Substitutions in a nanobody against an ArnR1-like protein

The target is an ArnR1-like winged helix-turn-helix domain-containing protein from a Nitrososphaerota archaeon, and the sequence used may represent only one domain of it.

Target sequence: MENMIKNSLIFGNKTGTNKKFKPSLEVLVRLARVLIENQSVLKTHLHIASRVKWSSFACYLTWLTENRIVQCNGLDETYALTKNGRNAFTFLLKFNDIVRTSEHYLCA

The binder is a nanobody (VHH) of 116 residues, starting from this sequence: QVQLVESGGGLVQPGGRLRLSCAASGFTFRISVMQWYRQSPGTERELVAAISLSDDYTDYGDSVKGRFTISRDNAKTTVYLEMNSLKPEDTATYYCSASSVVTRYWGRGTQVTVSS

The predicted pose of the binder on its target:
């Protein structure tokens, strides 16, 4: 389960650290909803949608960009999904919906 | 056509308080993210506070958390910044910003000076 779902907490402190950023699935779902529904989104809107501190959100943007899930368009700091990012987030949202609507699926 | 007009700035002593207002017009305020930024000469503009629309989520810069409070009144299309326990380092021009999904607007700014 851990290897298949990358859940993480952000260490937002300014101290030097050996810990790597691991994105939270809940945060990624919130970002995915906005990014799937819009051709591009201002950084400010993504930040508020994430519901995490600005400093933590900066880590999410870096992570998304480095993994080529999003790209920054133009000087106005809007972000859009890449082709691979759109595929990944479409799967994420579909899986998340299955989990949330199938809370008591019985294995009997 | 879009206007963001800040008011309520001024000169105040350390430990004092101010209330900034930003009156907005020319766009759909109820669905906009509202923010306050500040800038001192020779520095980059920094985020002070942000407020979401319907869920009342707020976020603050670390240096102002616990001292400043952002709020909004959708009926008056106005966003506020309550500033308490003011320090000389809070001296800056304070800017109101409104963001839709793809468009950002800025006000002209209002000066806050905290004299030691």
């Amino acid at each position: 389960m851990e290897n298949m779902i990358k859940n993480s907490l952000i260490f937002g402190n300014k101290t030097g650290t050996n810990k790597k950023f691991k994105p939270s699935l809940e945060v990624l779902v919130r970002l995915a909803r906005v990014l799937i529904e819009n051709q591009s989104v201002l950084k400010t809107h993504l930040h508020i949608a994430s519901r995490v501190k600005w400093s933590s959100f900066a880590c999410y943007l870096t992570w998304l960009t480095e993994n080529r899930i999003v790209q920054c368009n133009g000087l106005d700091e809007t972000y859009a999904l890449t082709k691979n990012g759109r595929n990944a987030f479409t799967f994420l949202l579909k899986f998340n919906d299955i989990v949330r609507t199938s809370e008591h699926y019985l294995c009997a | 056509q879009v206007q963001l007009v800040e008011s309520g700035g001024g000169l105040v002593q350390p430990g004092g308080r101010l209330r900034l207002s930003c009156a907005a017009s020319g766009f759909t305020f109820r669905i906009s993210v509202m923010q306050w930024y500040r800038q001192s000469p020779g520095t980059e503009r920094e985020l002070v506070a942000a407020i979401s629309l319907s869920d009342d989520y707020t976020d603050y810069g670390d240096s102002v958390k616990g001292r400043f409070t952002i709020s909004r009144d959708n009926a008056k299309t106005t966003v506020y910044l309550e500033m308490n326990s003011l320090k000389p380092e809070d001296t800056a021009t304070y800017y109101c910003s409104a963001s839709s999904v793809v468009t950002r607007y800025w006000g002209r700014g209002t000066q806050v000076t905290v004299s030691s």

The site on the target combines the helical residues Thr44, His45, His47, Ile48 and Trp54 with the loop residues Asn38, Ser40, Val41, Leu42, Arg51, Val52 and Lys53. Numbering runs sequentially along each chain, without an antibody scheme.

All structures and outcomes here are a model's predictions, plausible but unconfirmed by experiment. Every substitution is in the binder. Each variant is made from, and compared with, the best design so far, called the current lead, which is initially the starting design.

1. Problem: S99F replaces a CDR3 serine that only grazes target Leu42, Thr44 and His45. Is it deleterious to binding? Solution: Yes, it is predicted to be deleterious. The binder can no longer be placed reliably on the target. A plausible reason is that a phenyl ring needs more room than this position offers.

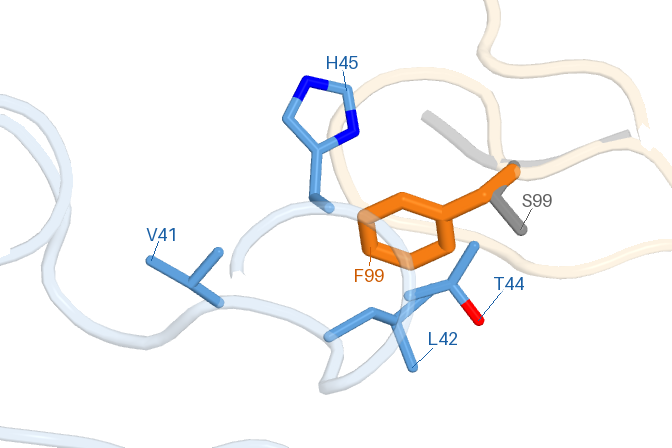
S99F is overlaid on the earlier pose near target Val41, Leu42, Thr44 and His45, with the old side chain gray, the new one orange and target residues blue. Throughout, dashed lines are the polar contacts of just the one model drawn; the text counts only contacts that most of the models share.

2. Problem: Y57I is paired with S100R. In CDR2, Tyr57 lies against target Ile48 and Arg51 and hydrogen-bonds to the backbone of Arg51 and Val52. In CDR3, the Ser100 backbone hydrogen-bonds to target His45. What verdict would you give the pair? Solution: Unfavourable; predicted binding goes down. No dependable binding mode emerges. Isoleucine may be a poor stand-in for a flat ring, but this variant cannot separate the two substitutions.

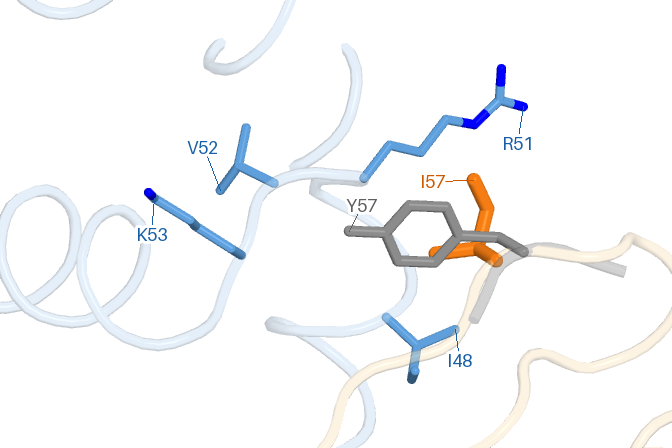
Y57I is shown with target Ile48, Arg51, Val52 and Lys53.

3. Problem: R104Q removes the charge from a CDR3 residue that lightly brushes target Leu42 and Thr44. Is this bad news for binding? Solution: Neither good nor bad, by prediction, so the current lead stays. Gln104 brushes the same residues, and binder Ala50 gains contact with target Ile48. The charge seems to matter little here.

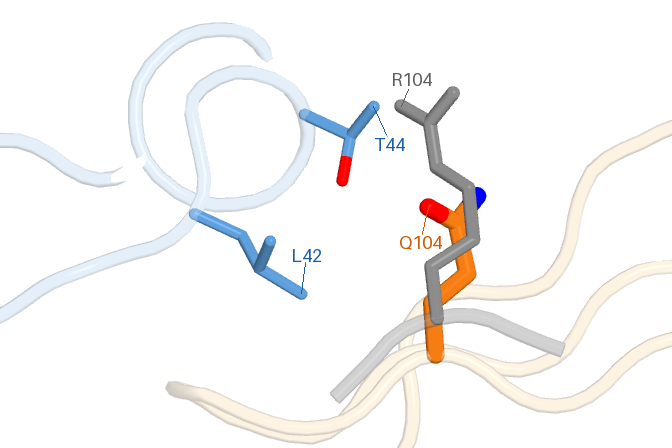
R104Q is shown beside target Leu42 and Thr44.

4. Problem: V33P is combined with S100R. Val33 in CDR1 rests on target His45 and Ile48, while Ser100 makes its backbone hydrogen bond to target His45. Does the pair disrupt association? Solution: Yes, modelled association is disrupted, and the binder's placement becomes uncertain. Proline lacks an amide hydrogen and may distort the backbone at the end of CDR1, though it is not tested alone.

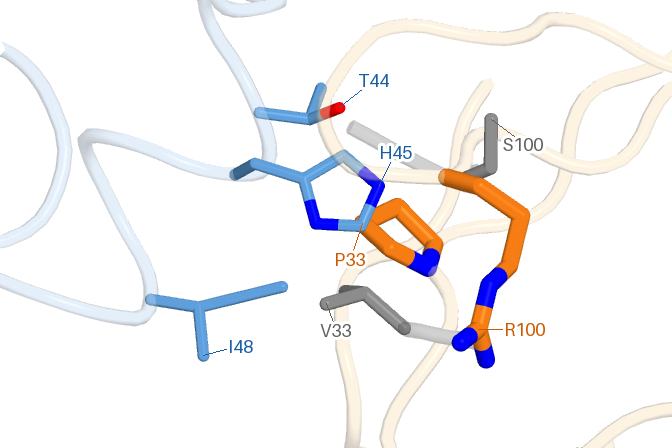
V33P and S100R are shown with target Thr44, His45 and Ile48.

5. Problem: V33A shortens the valine that meets target His45 and Ile48. Does the binder become less sticky? Solution: No, it is predicted to be about equally sticky, and the variant is not adopted. Ala33 retains only the Ile48 contact. Binder Tyr57 now also lies against target Val52, while binder Gln35 loses its contact with target Thr44. These gains and losses may roughly cancel.

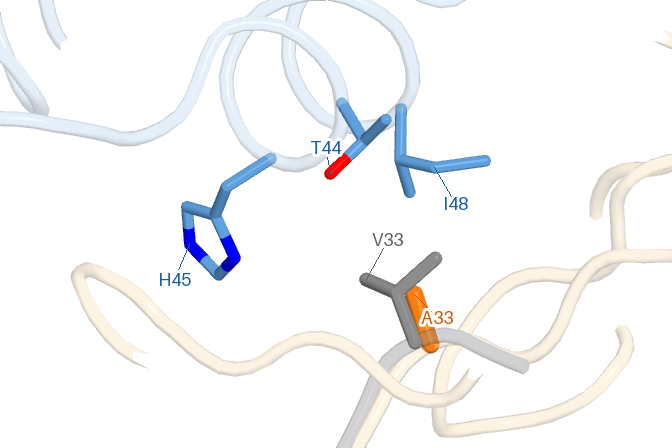
V33A is shown near target Thr44, His45 and Ile48.

6. Problem: Y57P comes with V101D. Tyr57 engages target Ile48, Arg51 and Val52. Val101 in CDR3 nestles among target Asn38, Val41 and His45, and its backbone hydrogen-bonds to that of target Leu42. Does the pair help or harm? Solution: It harms predicted binding, leaving no trustworthy model of the complex. Losing the ring could be responsible, as could placing a carboxylate where a nonpolar side chain fits.

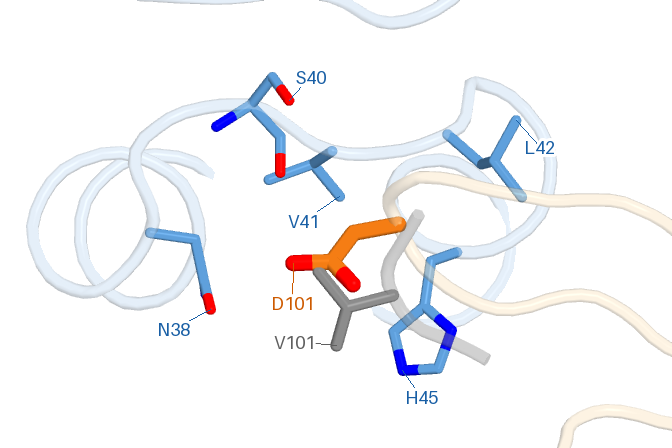
V101D is overlaid on the earlier pose among target Asn38, Ser40, Val41, Leu42 and His45.

7. Problem: V33A joins Y57F. Val33 contacts target His45 and Ile48, and Tyr57 leans on target Ile48 and Arg51 while hydrogen-bonding to the nearby target backbone. Is the pair deleterious? Solution: No, it is predicted to be advantageous and becomes the current lead. Ala33 touches target Ile48, and Phe57 covers target Ile48, Arg51 and Val52 without the hydrogen bonds. Binder Gln35 loses its contact with target Thr44, and binder Ser100 its bond to target His45. Since V33A alone is neutral, Y57F appears to make the difference, at least alongside Ala33. Perhaps the hydroxyl's bonds do not repay the cost of removing it from water.

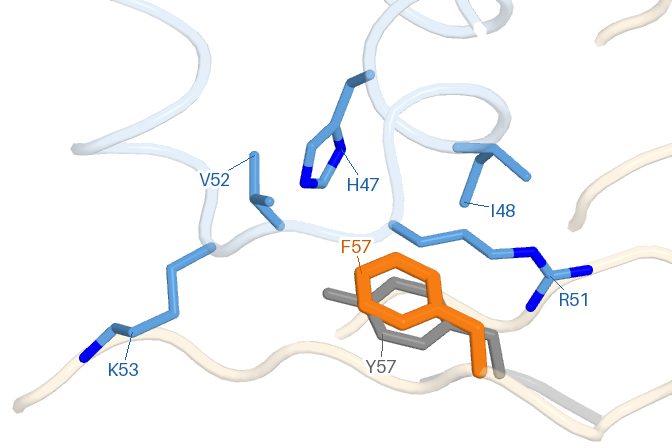
Y57F is shown with target His47, Ile48, Arg51, Val52 and Lys53.

8. Problem: I51V and F57K both alter CDR2. Binder Ile51 just reaches target Ile48, and Phe57 covers target Ile48, Arg51 and Val52. What is your verdict? Solution: Very unfavourable; computed binding falls sharply, with no reliable placement. Lysine is the likelier cause, since it exchanges a ring for a positive charge beside target Arg51, but I51V may contribute.

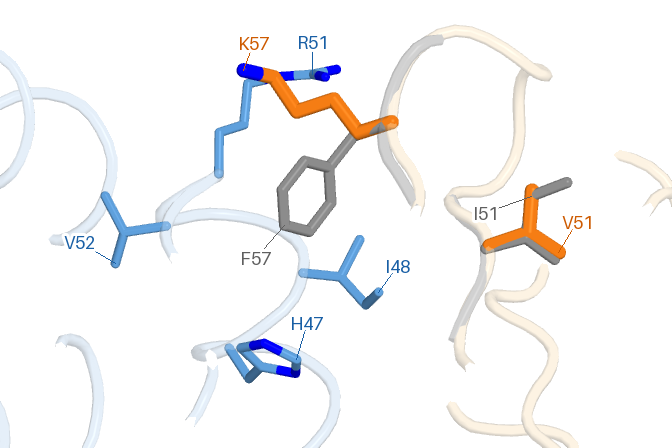
F57K and I51V are overlaid on the earlier pose near target His47, Ile48, Arg51 and Val52.

9. Problem: S100R replaces a serine that now only skims target Leu42 and His45. Is this bad news for binding? Solution: No, the prediction is good news, and Arg100 enters the current lead. It skims the same residues, so the contacts do not explain the gain. The result shifts suspicion in variants 2 and 4 toward Y57I and V33P, although the background differs.

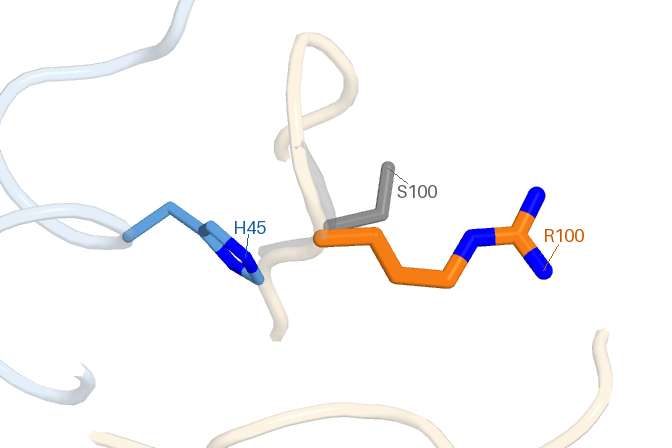
S100R is shown beside target His45.

10. Problem: D59Y is paired with V102N. Asp59 in CDR2 sits against target His47 and Lys53, hydrogen-bonding to His47 and to the backbone of target Trp54. Val102 in CDR3 grazes target Ser40, Val41 and Leu42. Is association disrupted? Solution: Yes, severely in the model, which finds no convincing arrangement. A bulky tyrosine probably cannot reproduce the aspartate's hydrogen bonds, though V102N may share the blame.

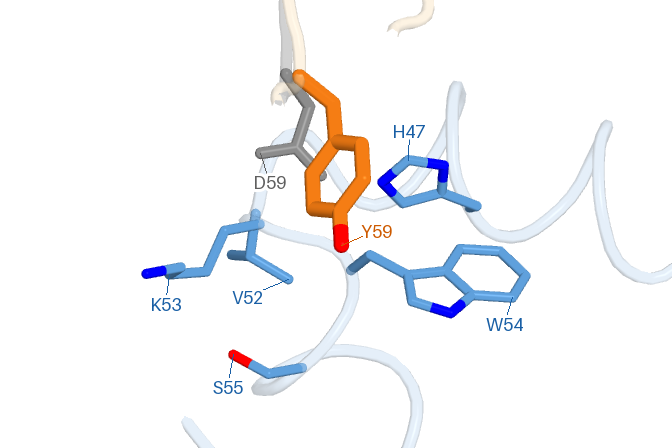
D59Y is overlaid on the earlier pose near target His47, Lys53 and Trp54.

11. Problem: F57Y accompanies S99F. Phe57 lies across target Ile48, Arg51 and Val52, and Ser99 has slight contact with target Thr44. Does the binder become less sticky? Solution: Yes, it is expected to be far less sticky, and its position is unresolved. Both substitutions may cost something, as one reverses part of variant 7 and the other is unfavourable alone in variant 1.

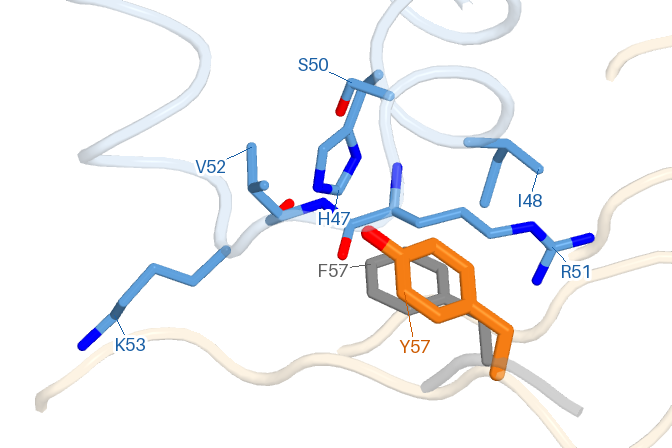
F57Y is overlaid on the earlier pose near target Ile48, Arg51 and Val52.

12. Problem: S52F and S99N enlarge two serines. Binder Ser52 in CDR2 brushes target Ile48 and Arg51, and Ser99 brushes target Thr44. Do they help or harm? Solution: They greatly harm predicted binding. No credible complex is available to inspect, but crowding at either position is plausible, because a small residue with little contact need not have spare room around it.

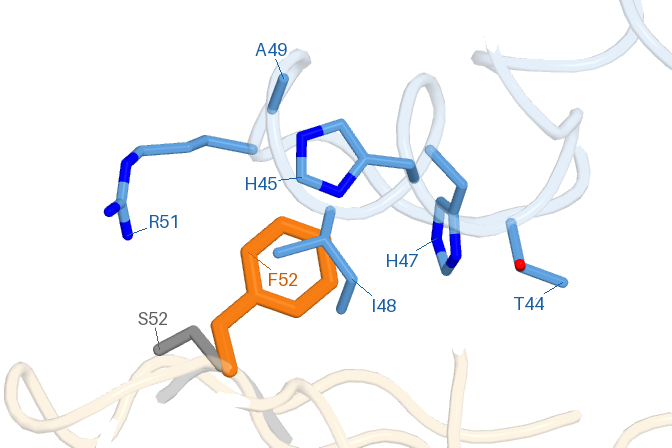
S52F is overlaid on the earlier pose near target Thr44, His47, Ile48 and Arg51.

13. Problem: R100Y and V102S alter CDR3. Arg100 lightly touches target Leu42 and His45, as Val102 does target Ser40, Val41 and Leu42. Is the pair deleterious? Solution: Yes, by prediction. Tyr100 settles against target His45, Ser102 grazes target Ser40, Leu42 and Thr78, and binder Gln35 regains target Thr44. Binder Val101 gains a backbone hydrogen bond to target His45 but stops packing against it and Val41. The salt bridge from binder Asp62 to target Lys53 also disappears. The losses seem to outweigh the gains.

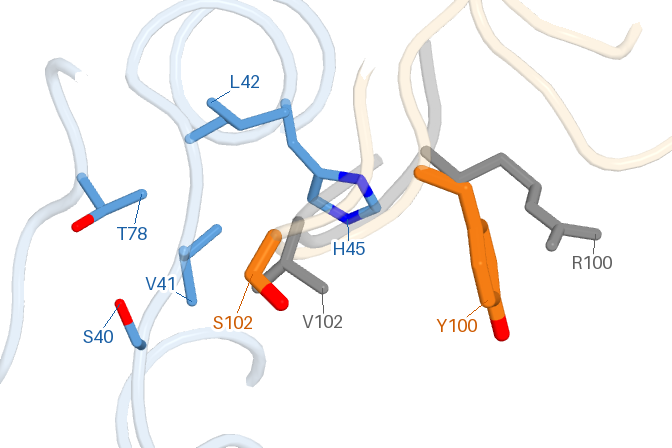
V102S and R100Y are shown with target Ser40, Val41, Leu42, His45 and Thr78.

14. Problem: L53P is combined with R104Q. Binder Leu53 in CDR2 has no lasting target contact, while Arg104 in the current lead rests on target Thr44 and hydrogen-bonds to it. What verdict would you give? Solution: Favourable; predicted binding goes up, and both are carried forward. Pro53 just reaches target Ile48, and Gln104 only skims target Leu42 and Thr44, so the contacts offer little explanation. Proline may steady CDR2, but the neutral result for R104Q comes from a different background and cannot settle the credit.

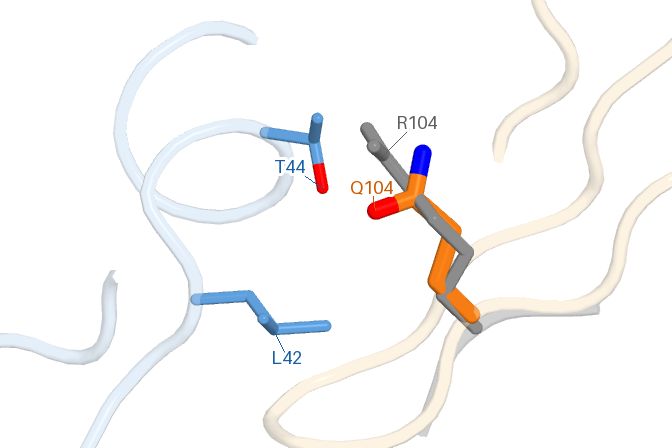
R104Q is shown near target Leu42 and Thr44.

15. Problem: I51H and S52F change neighbouring binder residues. Both lightly contact target Ile48, and Ser52 also brushes target Arg51. Is this bad news? Solution: Yes, very bad news for modelled binding, with no dependable placement. The rings may crowd the interface or reshape CDR2. S52F also appears in variant 12, but neither variant isolates it.

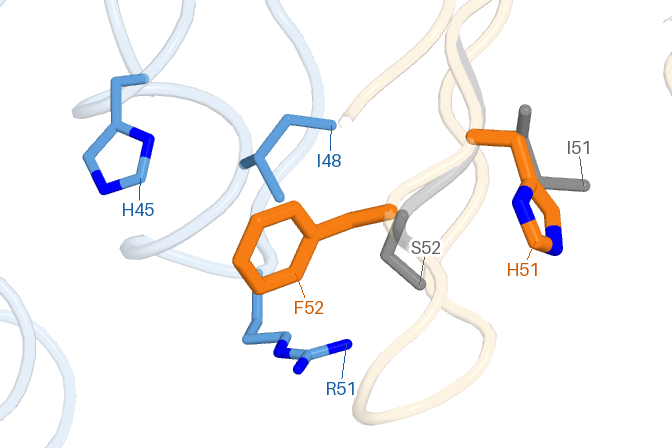
S52F and I51H are overlaid on the earlier pose near target His45, Ile48 and Arg51.

16. Problem: F57Q comes with R100L. Phe57 covers target Ile48, Arg51 and Val52, while Arg100 skims target Leu42 and His45. Does the pair disrupt association? Solution: Yes, predicted association is badly disrupted, and the binding mode is uncertain. Polar, flexible glutamine probably replaces the ring poorly, and removing Arg100 may forfeit the gain of variant 9.

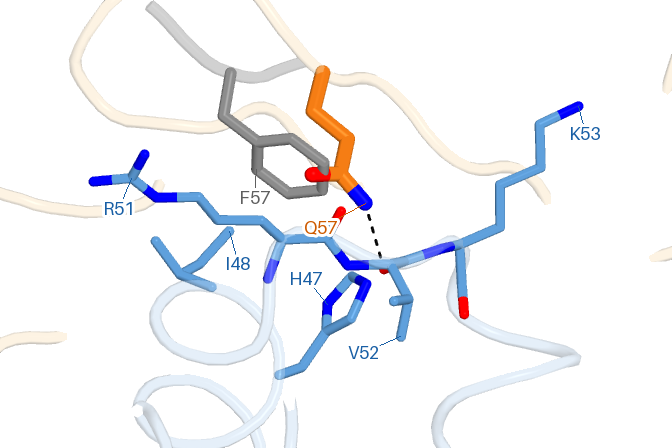
F57Q is shown with target His47, Ile48, Arg51, Val52 and Lys53.

17. Problem: M34A in CDR1 and D55G in CDR2 shrink residues that make no consistent contact with the target. Does the binder become less sticky? Solution: No, it is computed to be stickier and becomes the current lead. Neither new residue makes steady target contact, so any effect is presumably indirect. Glycine might ease a turn in CDR2, or alanine might alter packing beneath CDR1.

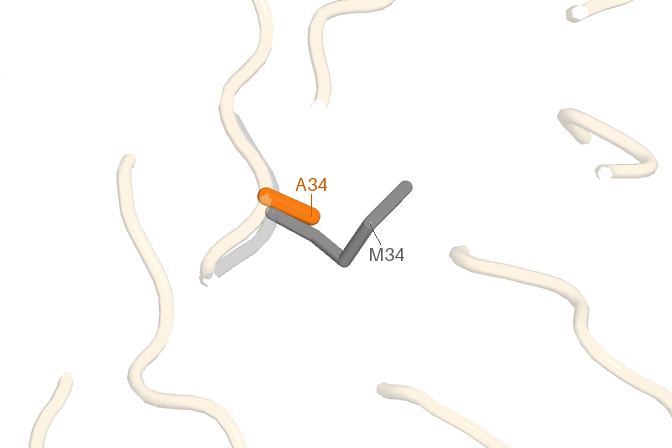
M34A is shown, with no target residue near enough to be drawn.

18. Problem: F57W is paired with V102P. Phe57 lies on target Ile48, Arg51 and Val52, and Val102 grazes target Ser40, Val41 and Leu42. Does the pair help or harm? Solution: It harms predicted binding greatly. Trp57 keeps the ring's contacts, adds target His47 and hydrogen-bonds to the backbone of target Arg51. Pro102 grazes only target Leu42, and binder Val101 loses its backbone bond to that residue. Proline may distort CDR3 enough to outweigh the added contacts, although tryptophan could itself fit poorly.

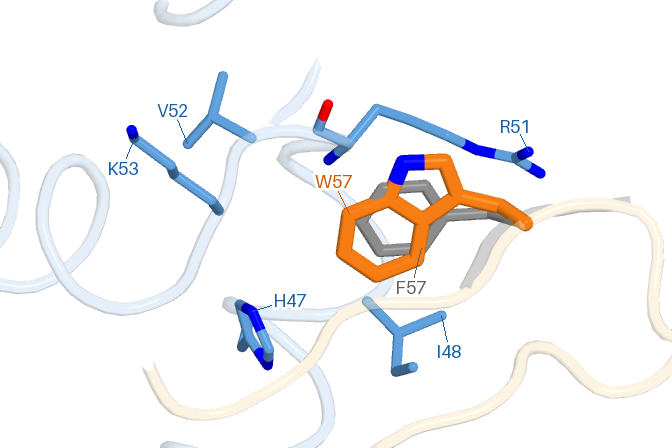
F57W is shown with target His47, Ile48, Arg51, Val52 and Lys53.

19. Problem: D59G removes the side chain of Asp59, which contacts target His47 and Lys53 and hydrogen-bonds to His47 and the Trp54 backbone. Is it deleterious? Solution: Yes, it is predicted to be highly deleterious, and the current lead stands. Gly59 has no lasting target contact. This single substitution suggests that the aspartate is a major anchor, consistent with variant 10.

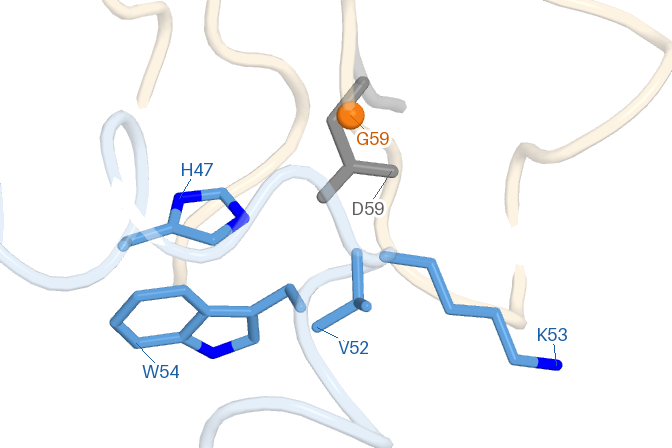
D59G is shown with target His47, Val52, Lys53 and Trp54.

The best design overall is variant 17, which carries V33A, M34A, L53P, D55G, Y57F, S100R and R104Q and is predicted to bind far better than the starting design.

Final sequence: QVQLVESGGGLVQPGGRLRLSCAASGFTFRISAAQWYRQSPGTERELVAAISPSGDFTDYGDSVKGRFTISRDNAKTTVYLEMNSLKPEDTATYYCSASRVVTQYWGRGTQVTVSS

Its interface is modelled with confidence. It includes a salt bridge from binder Asp56 to target Arg51 and a hydrogen bond from binder Ser99 to target Thr44, both absent at the start although neither residue is substituted.

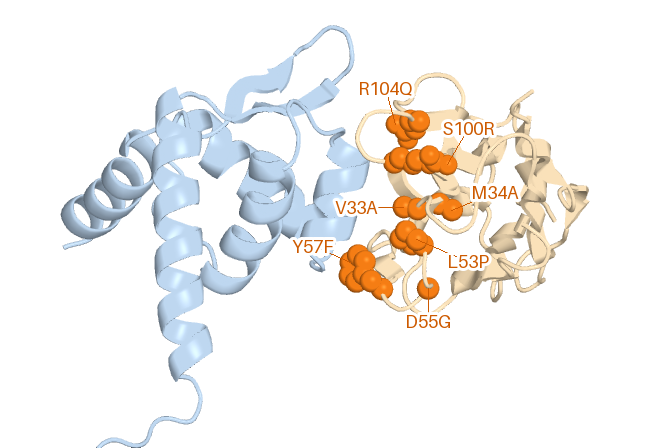
The whole final complex is shown with the target pale blue, the binder pale orange and side chains that differ from the start as orange spheres.

The predictions favour a binder built around positions 57, 59 and 101. Position 57 does best with phenylalanine, a plain aromatic ring lying across target Ile48, Arg51 and Val52. Position 59 favours aspartate, a short hydrogen-bond acceptor facing target His47 and the Trp54 backbone. Val101, never changed alone, offers a compact nonpolar side chain to target Asn38, Val41 and His45 and a backbone bond to target Leu42. In support, binder Ala33 meets target Ile48, framework Leu47 meets target Trp54, and binder Asp56 and Ser99 supply their polar links. Arg100 is also favoured, as are Pro53 with Gln104 and Ala34 with Gly55, for reasons the contacts do not reveal.

The predictions argue most directly against removing the binder's Asp59 side chain or placing phenylalanine at 99. With less certainty, since the evidence comes from paired substitutions, they also discourage nonaromatic residues or tryptophan at 57, rings at 51 and 52, a negative charge at 101, proline at 33, and polar residues or proline at 102.